# Tuning an antibody Fv against a cyclophilin-like domain

The starting design is an antibody Fv modelled with both VH and VL against a cyclophilin-like domain-containing protein from Weissella. All structures and binding outcomes here are a model's predictions about the interface, not measurements.

Target: MNVTMHLNLDSFEFELADSQVIDELVSKKKLKVTMLDHYGRLYEGDLAEAFSSDDLTTRDLVPGNLYYDIEDKRLVLPYELLKKMDKHYVHLAAAVDVEAFVAFLKQADQEIKLNCKL

Starting design: VH: QVQLQQSGPRLVRPSQTLSLTCAISGDSITAHFAFQSWIRQSPSRGLEWLGRTEVNLEIRNDYAVSVKSRITVNPDTSRNQFTLQLNSVTPEDTALYYCAREVVTYEGGREDIKYYWGQGTLVTVSS VL: QSALTQPASVSGSPGQSITISCTGTSSDVGFRNYVNWYQQHPDKAPKVLLYEVSKRPSGVSSRFSGSKSGNTASLTISGLQAEDQADYHCSSYANKYSIVFGGGTKLTVL

Here is the predicted structure of the unmutated complex.
């Protein structure tokens, strides 16, 4: 299932993963998150609600993908490959055009606003 | 105990390459959000961040705009060291050079940051 | 010139509180909470006093506190002591990849 995610004034298509976190986000119908750059490697943004997670987790953050940080209750958008993180993440979505999306993140300001109708 | 030990020449001629080494003991250079930096200090410029390296599966470097065309920071994971190379130096590159390490860690689900500095190396660029 | 503006010097008497400012722009100090403060005694490397505006590393006295409003961060030293006489520096991320420093402030304890 594909959705359009708006990051500032740009739009990107994402393929949603099969996860409980995604099902909960879809039930909210809208996703609005301010994402802040974290040390030049990823963007992260706090969610107002914590989600339960019976989903499989990973310690690997692959550029072009959206993750949920279960420890800190944050959305995460890496634009660098980060393996064996000290935290656990649920994979939520993958960009359809990974190269274009990663290039956007690398050029973006320290703050980006994510909006998505689910 | 984590320690940073600097080495390298203290006198460099103009137009040559300034090279310094920083050895890390008590911790591995290879880690996420572990930033190995070079910072210099002079009376006229104060503290000046030059650049950094982060090493895991890939090397990721960031450099200050002012020196970007002349600087390289190289990690050496086998020796647990990192180097500064600054090309085409002039007397304005005369300064006290520090290496530093900033490590973002998690302890009990809480983010913490550890900072380490080398002892400093005064480098004079003069003929 | 340094990217961040600090007063060149400040002074105070033992027991007093003093504040050192660090002023930048919306793209550095005003952007995120990645402002650090450093204490530097003569002939020694800087020592981190505060990170992320107001957080103290283990072993740093609670006499050191930090705040930020808009494009200006502040270091406050309460209960001033003779050993607080040193240079004080601020730094901030500028853009997502760079770090910039202030010009430094010499604190004299009278």
């Amino acid at each position: 299932m594909n959705v359009t995610m708006h990051l500032n004034l740009d739009s990107f298509e994402f393929e949603l993963a099969d996860s409980q976190v995604i099902d909960e986000l879809v039930s909210k119908k809208k996703l609005k998150v301010t994402m802040l750059d974290h040390y030049g490697r990823l963007y992260e943004g706090d969610l107002a609600e914590a989600f339960s997670s019976d989903d499989l987790t990973t310690r690997d953050l692959v550029p072009g993908n959206l993750y949920y940080d279960i420890e800190d209750k944050r959305l995460v958008l890496p634009y660098e490959l980060l393996k064996k993180m000290d935290k656990h993440y649920v994979h939520l979505a993958a960009a359809v055009d990974v190269e274009a999306f990663v290039a956007f993140l690398k050029q973006a300001d320290q703050e980006i606003k994510l909006n998505c109708k689910l | 105990q984590v320690q940073l030990q600097q080495s390298g020449p203290r006198l460099v001629r103009p137009s040559q390459t300034l090279s310094l080494t920083c050895a890390i003991s008590g911790d591995s250079i290879t880690a996420h959000f572990a930033f190995q930096s070079w910072i210099r200090q002079s009376p006229s410029r104060g503290l000046e961040w030059l650049g950094r390296t982060e090493v895991n599966l890939e090397i990721r470097n960031d450099y200050a705009v002012s020196v970007k065309s002349r600087i390289t920071v190289n990690p050496d994971t086998s020796r647990n060291q990192f180097t500064l190379q600054l090309n085409s130096v002039t007397p304005e590159d005369t300064a006290l050079y520090y290496c530093a390490r900033e490590v973002v860690t998690y302890e009990g689900g809480r983010e913490d940051i550890k900072y380490y500095w080398g002892q400093g190396t005064l480098v004079t660029v003069s003929s | 010139q340094s990217a961040l503006t600090q007063p060149a010097s400040v002074s105070g008497s033992p027991g007093q509180s003093i504040t050192i400012s660090c002023t930048g722009t919306s793209s550095d100090v005003g952007f995120r909470n990645y402002v650090n403060w450093y204490q530097q005694h003569p002939d020694k490397a800087p020592k981190v006093l505060l990170y992320e505006v107001s957080k103290r590393p283990s072993g740093v006295s609670s006499r050191f506190s930090g705040s930020k409003s808009g494009n200006t961060a502040s270091l406050t030293i309460s209960g001033l002591q003779a050993e607080d006489q040193a240079d004080y520096h601020c730094s901030s991320y500028a853009n997502k990849y760079s770090i910039v420093f202030g010009g430094g402030t010499k604190l004299t304890v009278l």

Numbering runs sequentially along each chain. Binder residues are marked VH or VL, and unmarked ones belong to the target.

Aromatic residues from both chains surround target Tyr39. VH also covers Arg41 and the loop around Glu80 to Met85, while VL reaches Leu36, Asp37 and Gln110. Each trial edits the running best, initially the starting design.

## The first loops of VH and VL

Trial 1 changes VH histidine 32 to glycine. The histidine rests against target Leu82, Lys83 and Met85 and hydrogen-bonds to the Lys83 backbone. The edit seems to diminish predicted affinity greatly. No reliable pose emerges, so lost packing and a looser loop are only possible explanations.

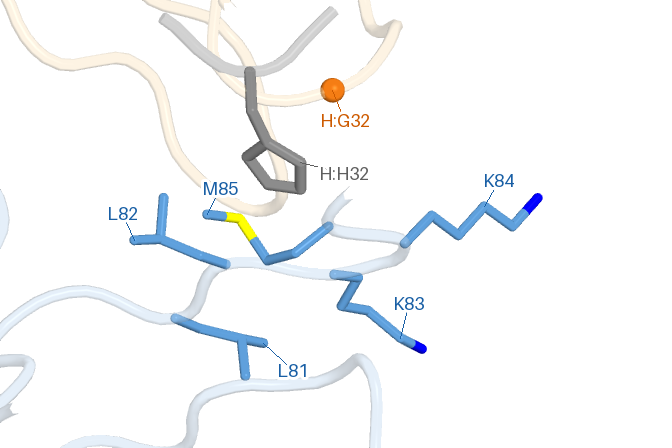
VH histidine 32 (gray) to glycine (orange), with target Leu81 through Met85 (blue). Here and below, any dashes link polar atoms that lie close in one sampled model; the text counts only contacts that most of the models share.

Consider VL arginine 32 to histidine. The arginine touches target Leu36 and Asp37 and hydrogen-bonds to the Asp37 backbone. Relative to the running best, predicted affinity is about level, and the arginine stays. The histidine only grazes Gln110, but VL Phe31 gains contact with Asp109, which may compensate.

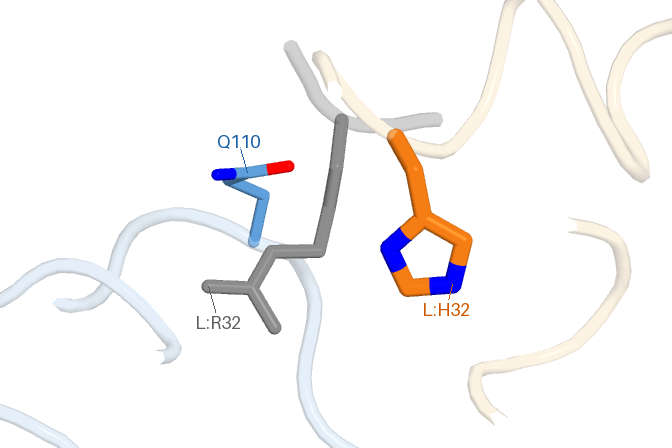
VL arginine 32 to histidine, with target Gln110 and the old binder overlaid on the new pose.

## Around target Gly40 and Arg41

Trial 3 changes VL tyrosine 97 to lysine, replacing a ring that lies against target Gly40. Predicted binding after this edit is stronger, and it joins the running best. The lysine keeps the Gly40 contact, though it sits near the like charge of Arg41. The benefit may be indirect: VL Arg32 gains a salt bridge to Glu44, VL Phe31 reaches Leu36, and the VL Ser27 backbone hydrogen-bonds to Gln110.

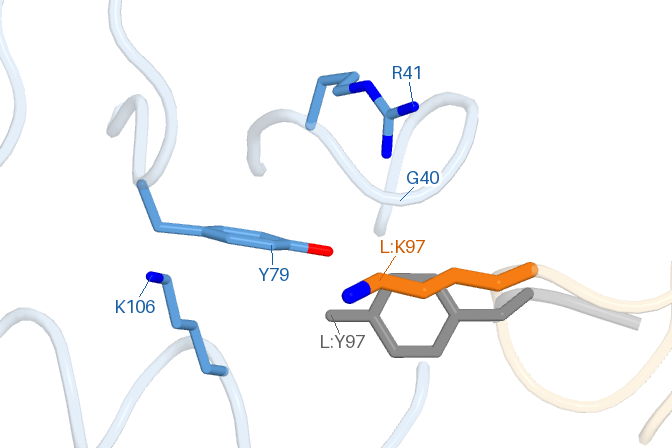
VL tyrosine 97 to lysine, with target Gly40, Arg41, Tyr79 and Lys106.

Trial 4 changes VH glutamate 54 to leucine. The glutamate forms a salt bridge with target Arg41. The prediction marks this edit as strongly affinity-enhancing, and it is carried forward. The pose shifts: the leucine and VH Phe33 meet Glu80, VH Asn56 meets Leu81, and VH Leu57 meets Pro63. Removing a negative charge probably lets this loop settle beside acidic Glu80, outweighing the lost salt bridge.

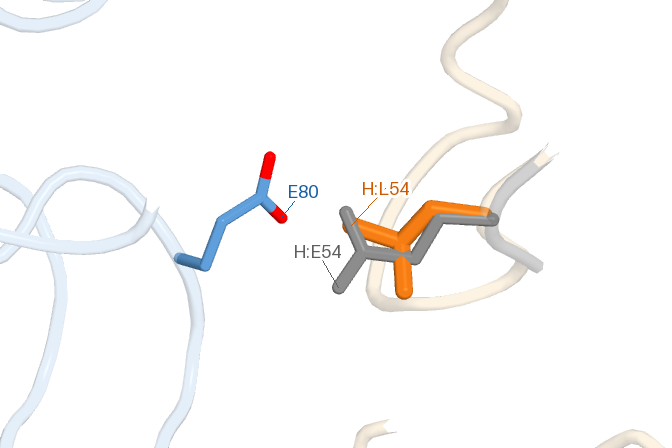
VH glutamate 54 to leucine, with target Glu80 and the old binder overlaid on the new pose.

## The flanks at target Leu36 and Leu81

Trial 5 changes VL phenylalanine 31 to isoleucine. The ring contacts target Leu36 and Gln110. The edit seems to cut predicted affinity sharply. Isoleucine finds no lasting contact, and VL Ser27 loses its bond to Gln110. The shorter, branched side chain probably cannot span the same gap.

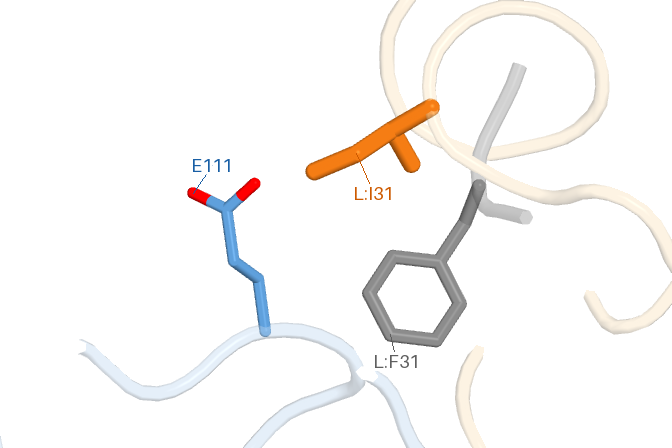
VL phenylalanine 31 to isoleucine, with target Glu111 and the old binder overlaid on the new pose.

Consider VH asparagine 56 to isoleucine. The asparagine touches target Glu80 and Leu81 and hydrogen-bonds to the Leu81 backbone. Relative to the running best, computed affinity is much lower. Isoleucine still touches Leu81, but without the bond, and VH Tyr106 and VH Glu111 lose their polar links to Arg41. A branched, nonpolar group may sit poorly here and unsettle the wider interface.

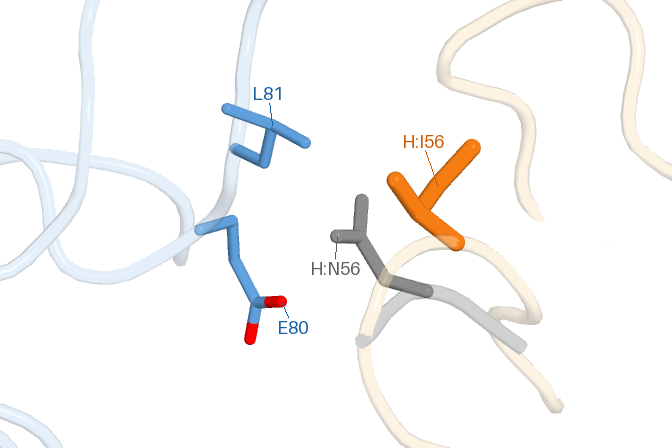
VH asparagine 56 to isoleucine, with target Glu80 and Leu81.

Trial 7 changes VL arginine 32 to glycine. The arginine now pairs with target Glu44, besides touching Leu36 and bonding to the Asp37 backbone. Modelled binding after the edit is far weaker. Glycine holds no stable contact, and VL Tyr34 loses its hydrogen bond to His38. Histidine was tolerated before the Glu44 salt bridge formed, so the cost may reflect that newer role, glycine's flexibility, or both.

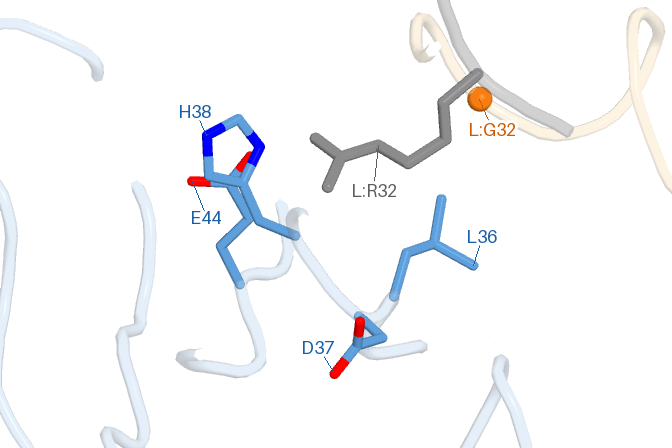
VL arginine 32 to glycine, with target Leu36, Asp37, His38 and Glu44.

Trial 8 changes VL phenylalanine 31 to histidine, again replacing the ring against target Leu36 and Gln110. The edit is predicted to be strongly affinity-reducing. Histidine keeps Gln110 but loses Leu36, suggesting that a smaller, more polar ring is a poor partner for that leucine.

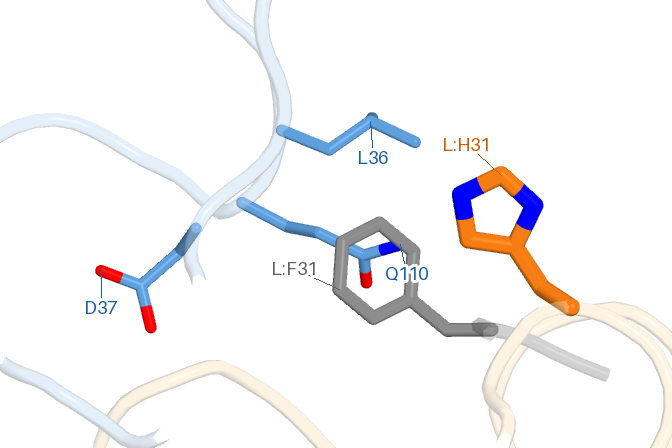
VL phenylalanine 31 to histidine, with target Leu36, Asp37 and Gln110.

Trial 9 changes VH leucine 54 to tyrosine, at the contact with target Glu80. This seems to diminish computed affinity severely. The variant has no dependable pose to explain the result, though the large ring may not fit where leucine does.

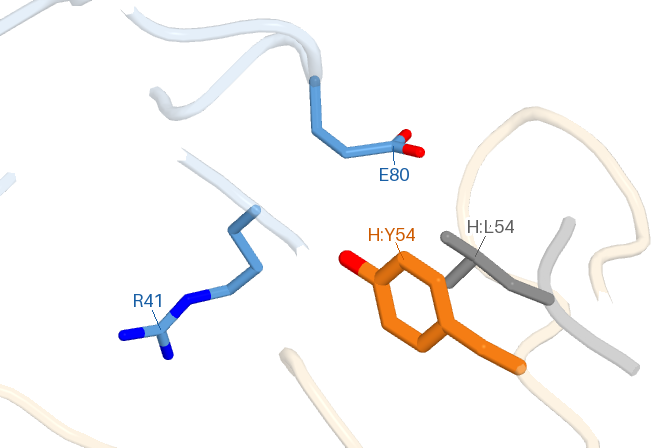
VH leucine 54 to tyrosine, with target Arg41 and Glu80.

## The centre at target Tyr39

Consider VH valine 104 to phenylalanine. The valine only brushes target Arg41. Relative to the running best, predicted affinity is raised, and the edit is kept. The ring lies against both Tyr39 and Arg41, and VL Lys96 gains a backbone hydrogen bond to Gln110. Phenylalanine likely fills spare room with a flat face suited to both an aromatic neighbour and an arginine.

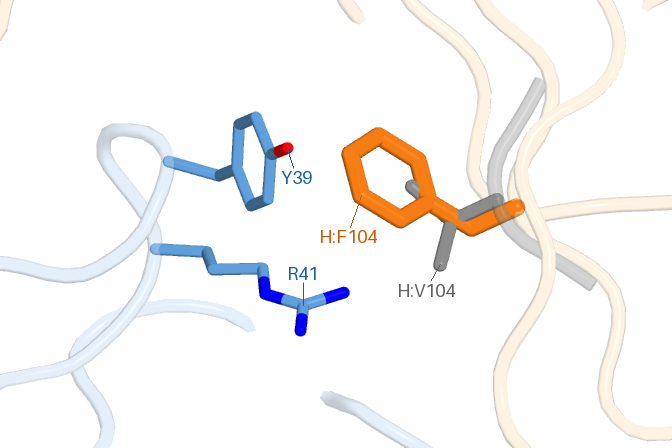
VH valine 104 to phenylalanine, with target Tyr39 and Arg41.

Trial 11 changes VH phenylalanine 35 to arginine. The ring makes only light contact with target Tyr39 and Gly40. Binding after this edit is expected to be much weaker. The pose is uncertain, but the ring may support the binder's own loops, and positive charge may be unwelcome near Arg41.

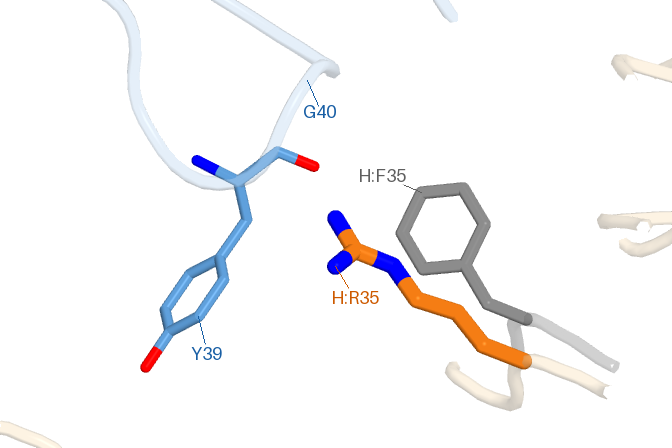
VH phenylalanine 35 to arginine, overlaid on the earlier pose, with target Tyr39 and Gly40.

## The rim of the interface

Trial 12 changes VL alanine 94 to valine, where the alanine skims target Gln110. The edit is predicted to be affinity-neutral and is not kept. Valine also just skims Gln110, so its extra bulk apparently finds nothing to fill.

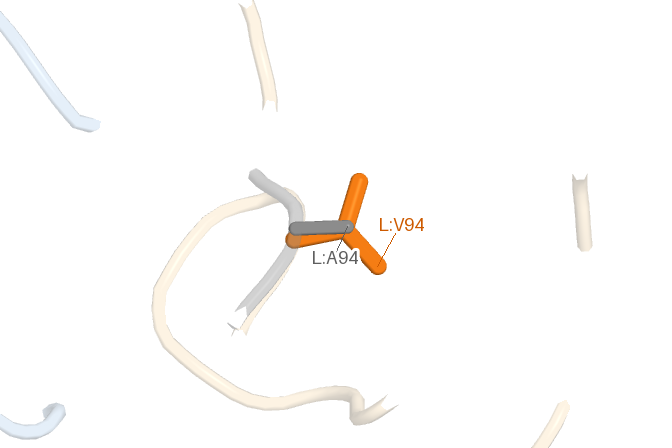
VL alanine 94 to valine, with no target residue close enough to draw.

Trial 13 changes VH asparagine 56 to serine. The asparagine touches target Leu81 and bonds to its backbone. The edit seems to leave predicted affinity intact, and the asparagine stays. Serine only grazes Glu80 and Leu81. The hydrogen bond thus looks dispensable, and isoleucine's penalty more likely comes from its shape or nonpolar character.

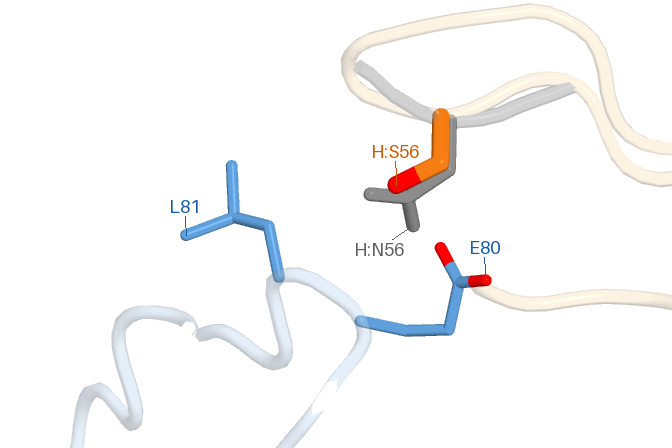
VH asparagine 56 to serine, with target Glu80 and Leu81.

Consider VH histidine 32 to asparagine. In the current pose, the histidine has no persistent target contact. Modelled affinity is neither clearly raised nor lowered, so the running best stands. Asparagine makes no lasting contact either. The position may matter less since the pose shifted, or glycine may have posed a backbone problem of its own.

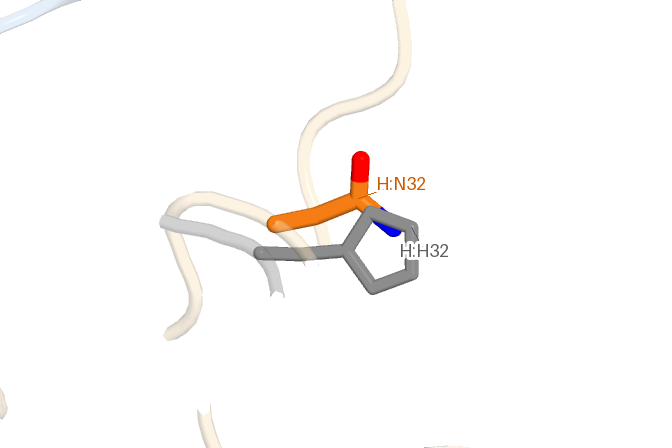
VH histidine 32 to asparagine, with no target residue close enough to draw.

Trial 15 changes VL phenylalanine 31 to threonine, at the contact with target Leu36 and Gln110. Predicted binding after the edit is weaker. Threonine keeps neither contact, and VL Arg32 leaves Leu36 and Glu44 for Gln110. The phenylalanine may therefore help position its neighbour too.

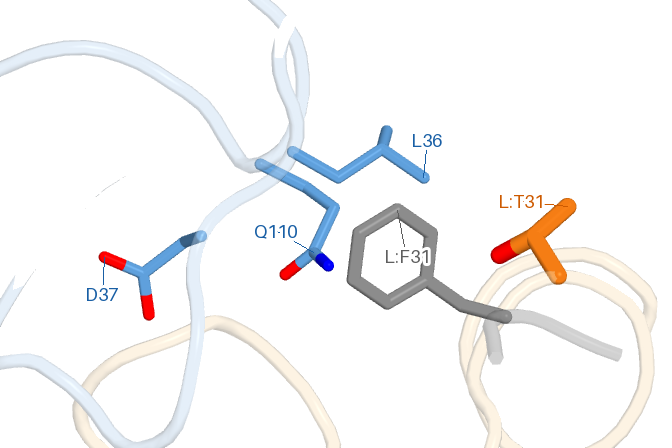
VL phenylalanine 31 to threonine, with target Leu36, Asp37 and Gln110.

## Between target Arg41 and Asp86

Trial 16 changes VH glutamate 111 to tyrosine. The glutamate forms a salt bridge with target Arg41, and its backbone bonds to Asp86. The edit is computed to be roughly affinity-neutral and is not kept. Tyrosine lightly touches His38, Tyr39, Arg41 and Asp86. These contacts do not explain why losing the polar links costs so little.

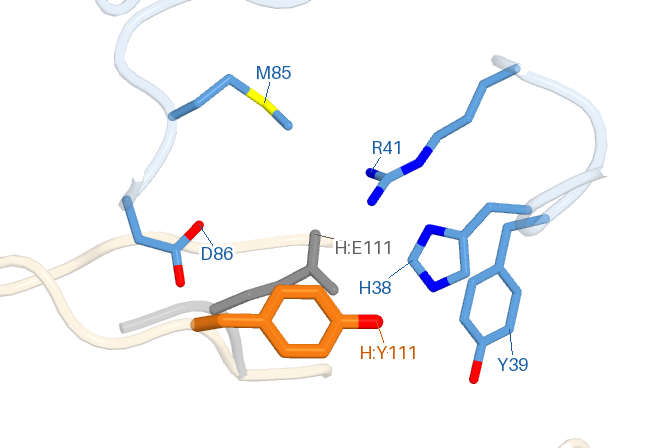
VH glutamate 111 to tyrosine, with target His38, Tyr39, Arg41, Met85 and Asp86.

## The whole interface

The best design overall combines VL tyrosine 97 to lysine, VH glutamate 54 to leucine and VH valine 104 to phenylalanine. It is predicted to bind far more strongly than the start, with a confidently modelled interface.

Final design: VH: QVQLQQSGPRLVRPSQTLSLTCAISGDSITAHFAFQSWIRQSPSRGLEWLGRTLVNLEIRNDYAVSVKSRITVNPDTSRNQFTLQLNSVTPEDTALYYCAREVFTYEGGREDIKYYWGQGTLVTVSS VL: QSALTQPASVSGSPGQSITISCTGTSSDVGFRNYVNWYQQHPDKAPKVLLYEVSKRPSGVSSRFSGSKSGNTASLTISGLQAEDQADYHCSSYANKKSIVFGGGTKLTVL

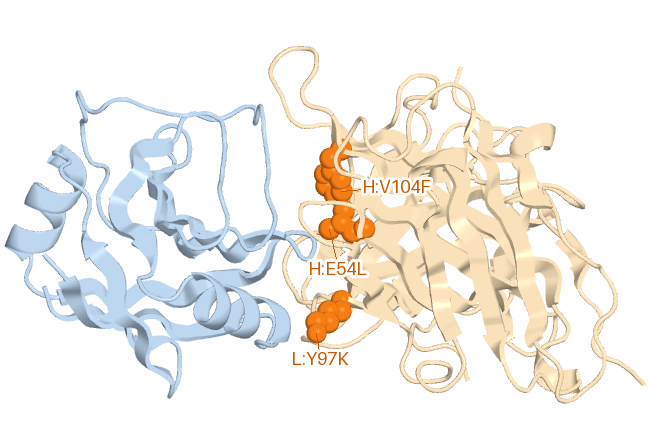
The final complex, with the target pale blue, the binder pale orange and the edited side chains as orange spheres.

At the centre, the predictions favor aromatic packing around target Tyr39 and Arg41, supplied by VH Phe104 alongside VH Phe33, VL Tyr34 and VL Tyr93. Beside Glu80, they favor a medium-sized nonpolar residue at VH 54, with a small polar one at VH 56.

On the other flank, they favor phenylalanine at VL 31 to span Leu36 and Gln110, arginine at VL 32 to pair with Glu44, and lysine at VL 97, which ends up bonded to the Lys106 backbone. VL Lys96 also bonds to that stretch of backbone, though no trial tests it.

They weigh against smaller residues at VL 31, glycine at position 32 of either chain, glutamate or tyrosine at VH 54, isoleucine at VH 56 and arginine at VH 35.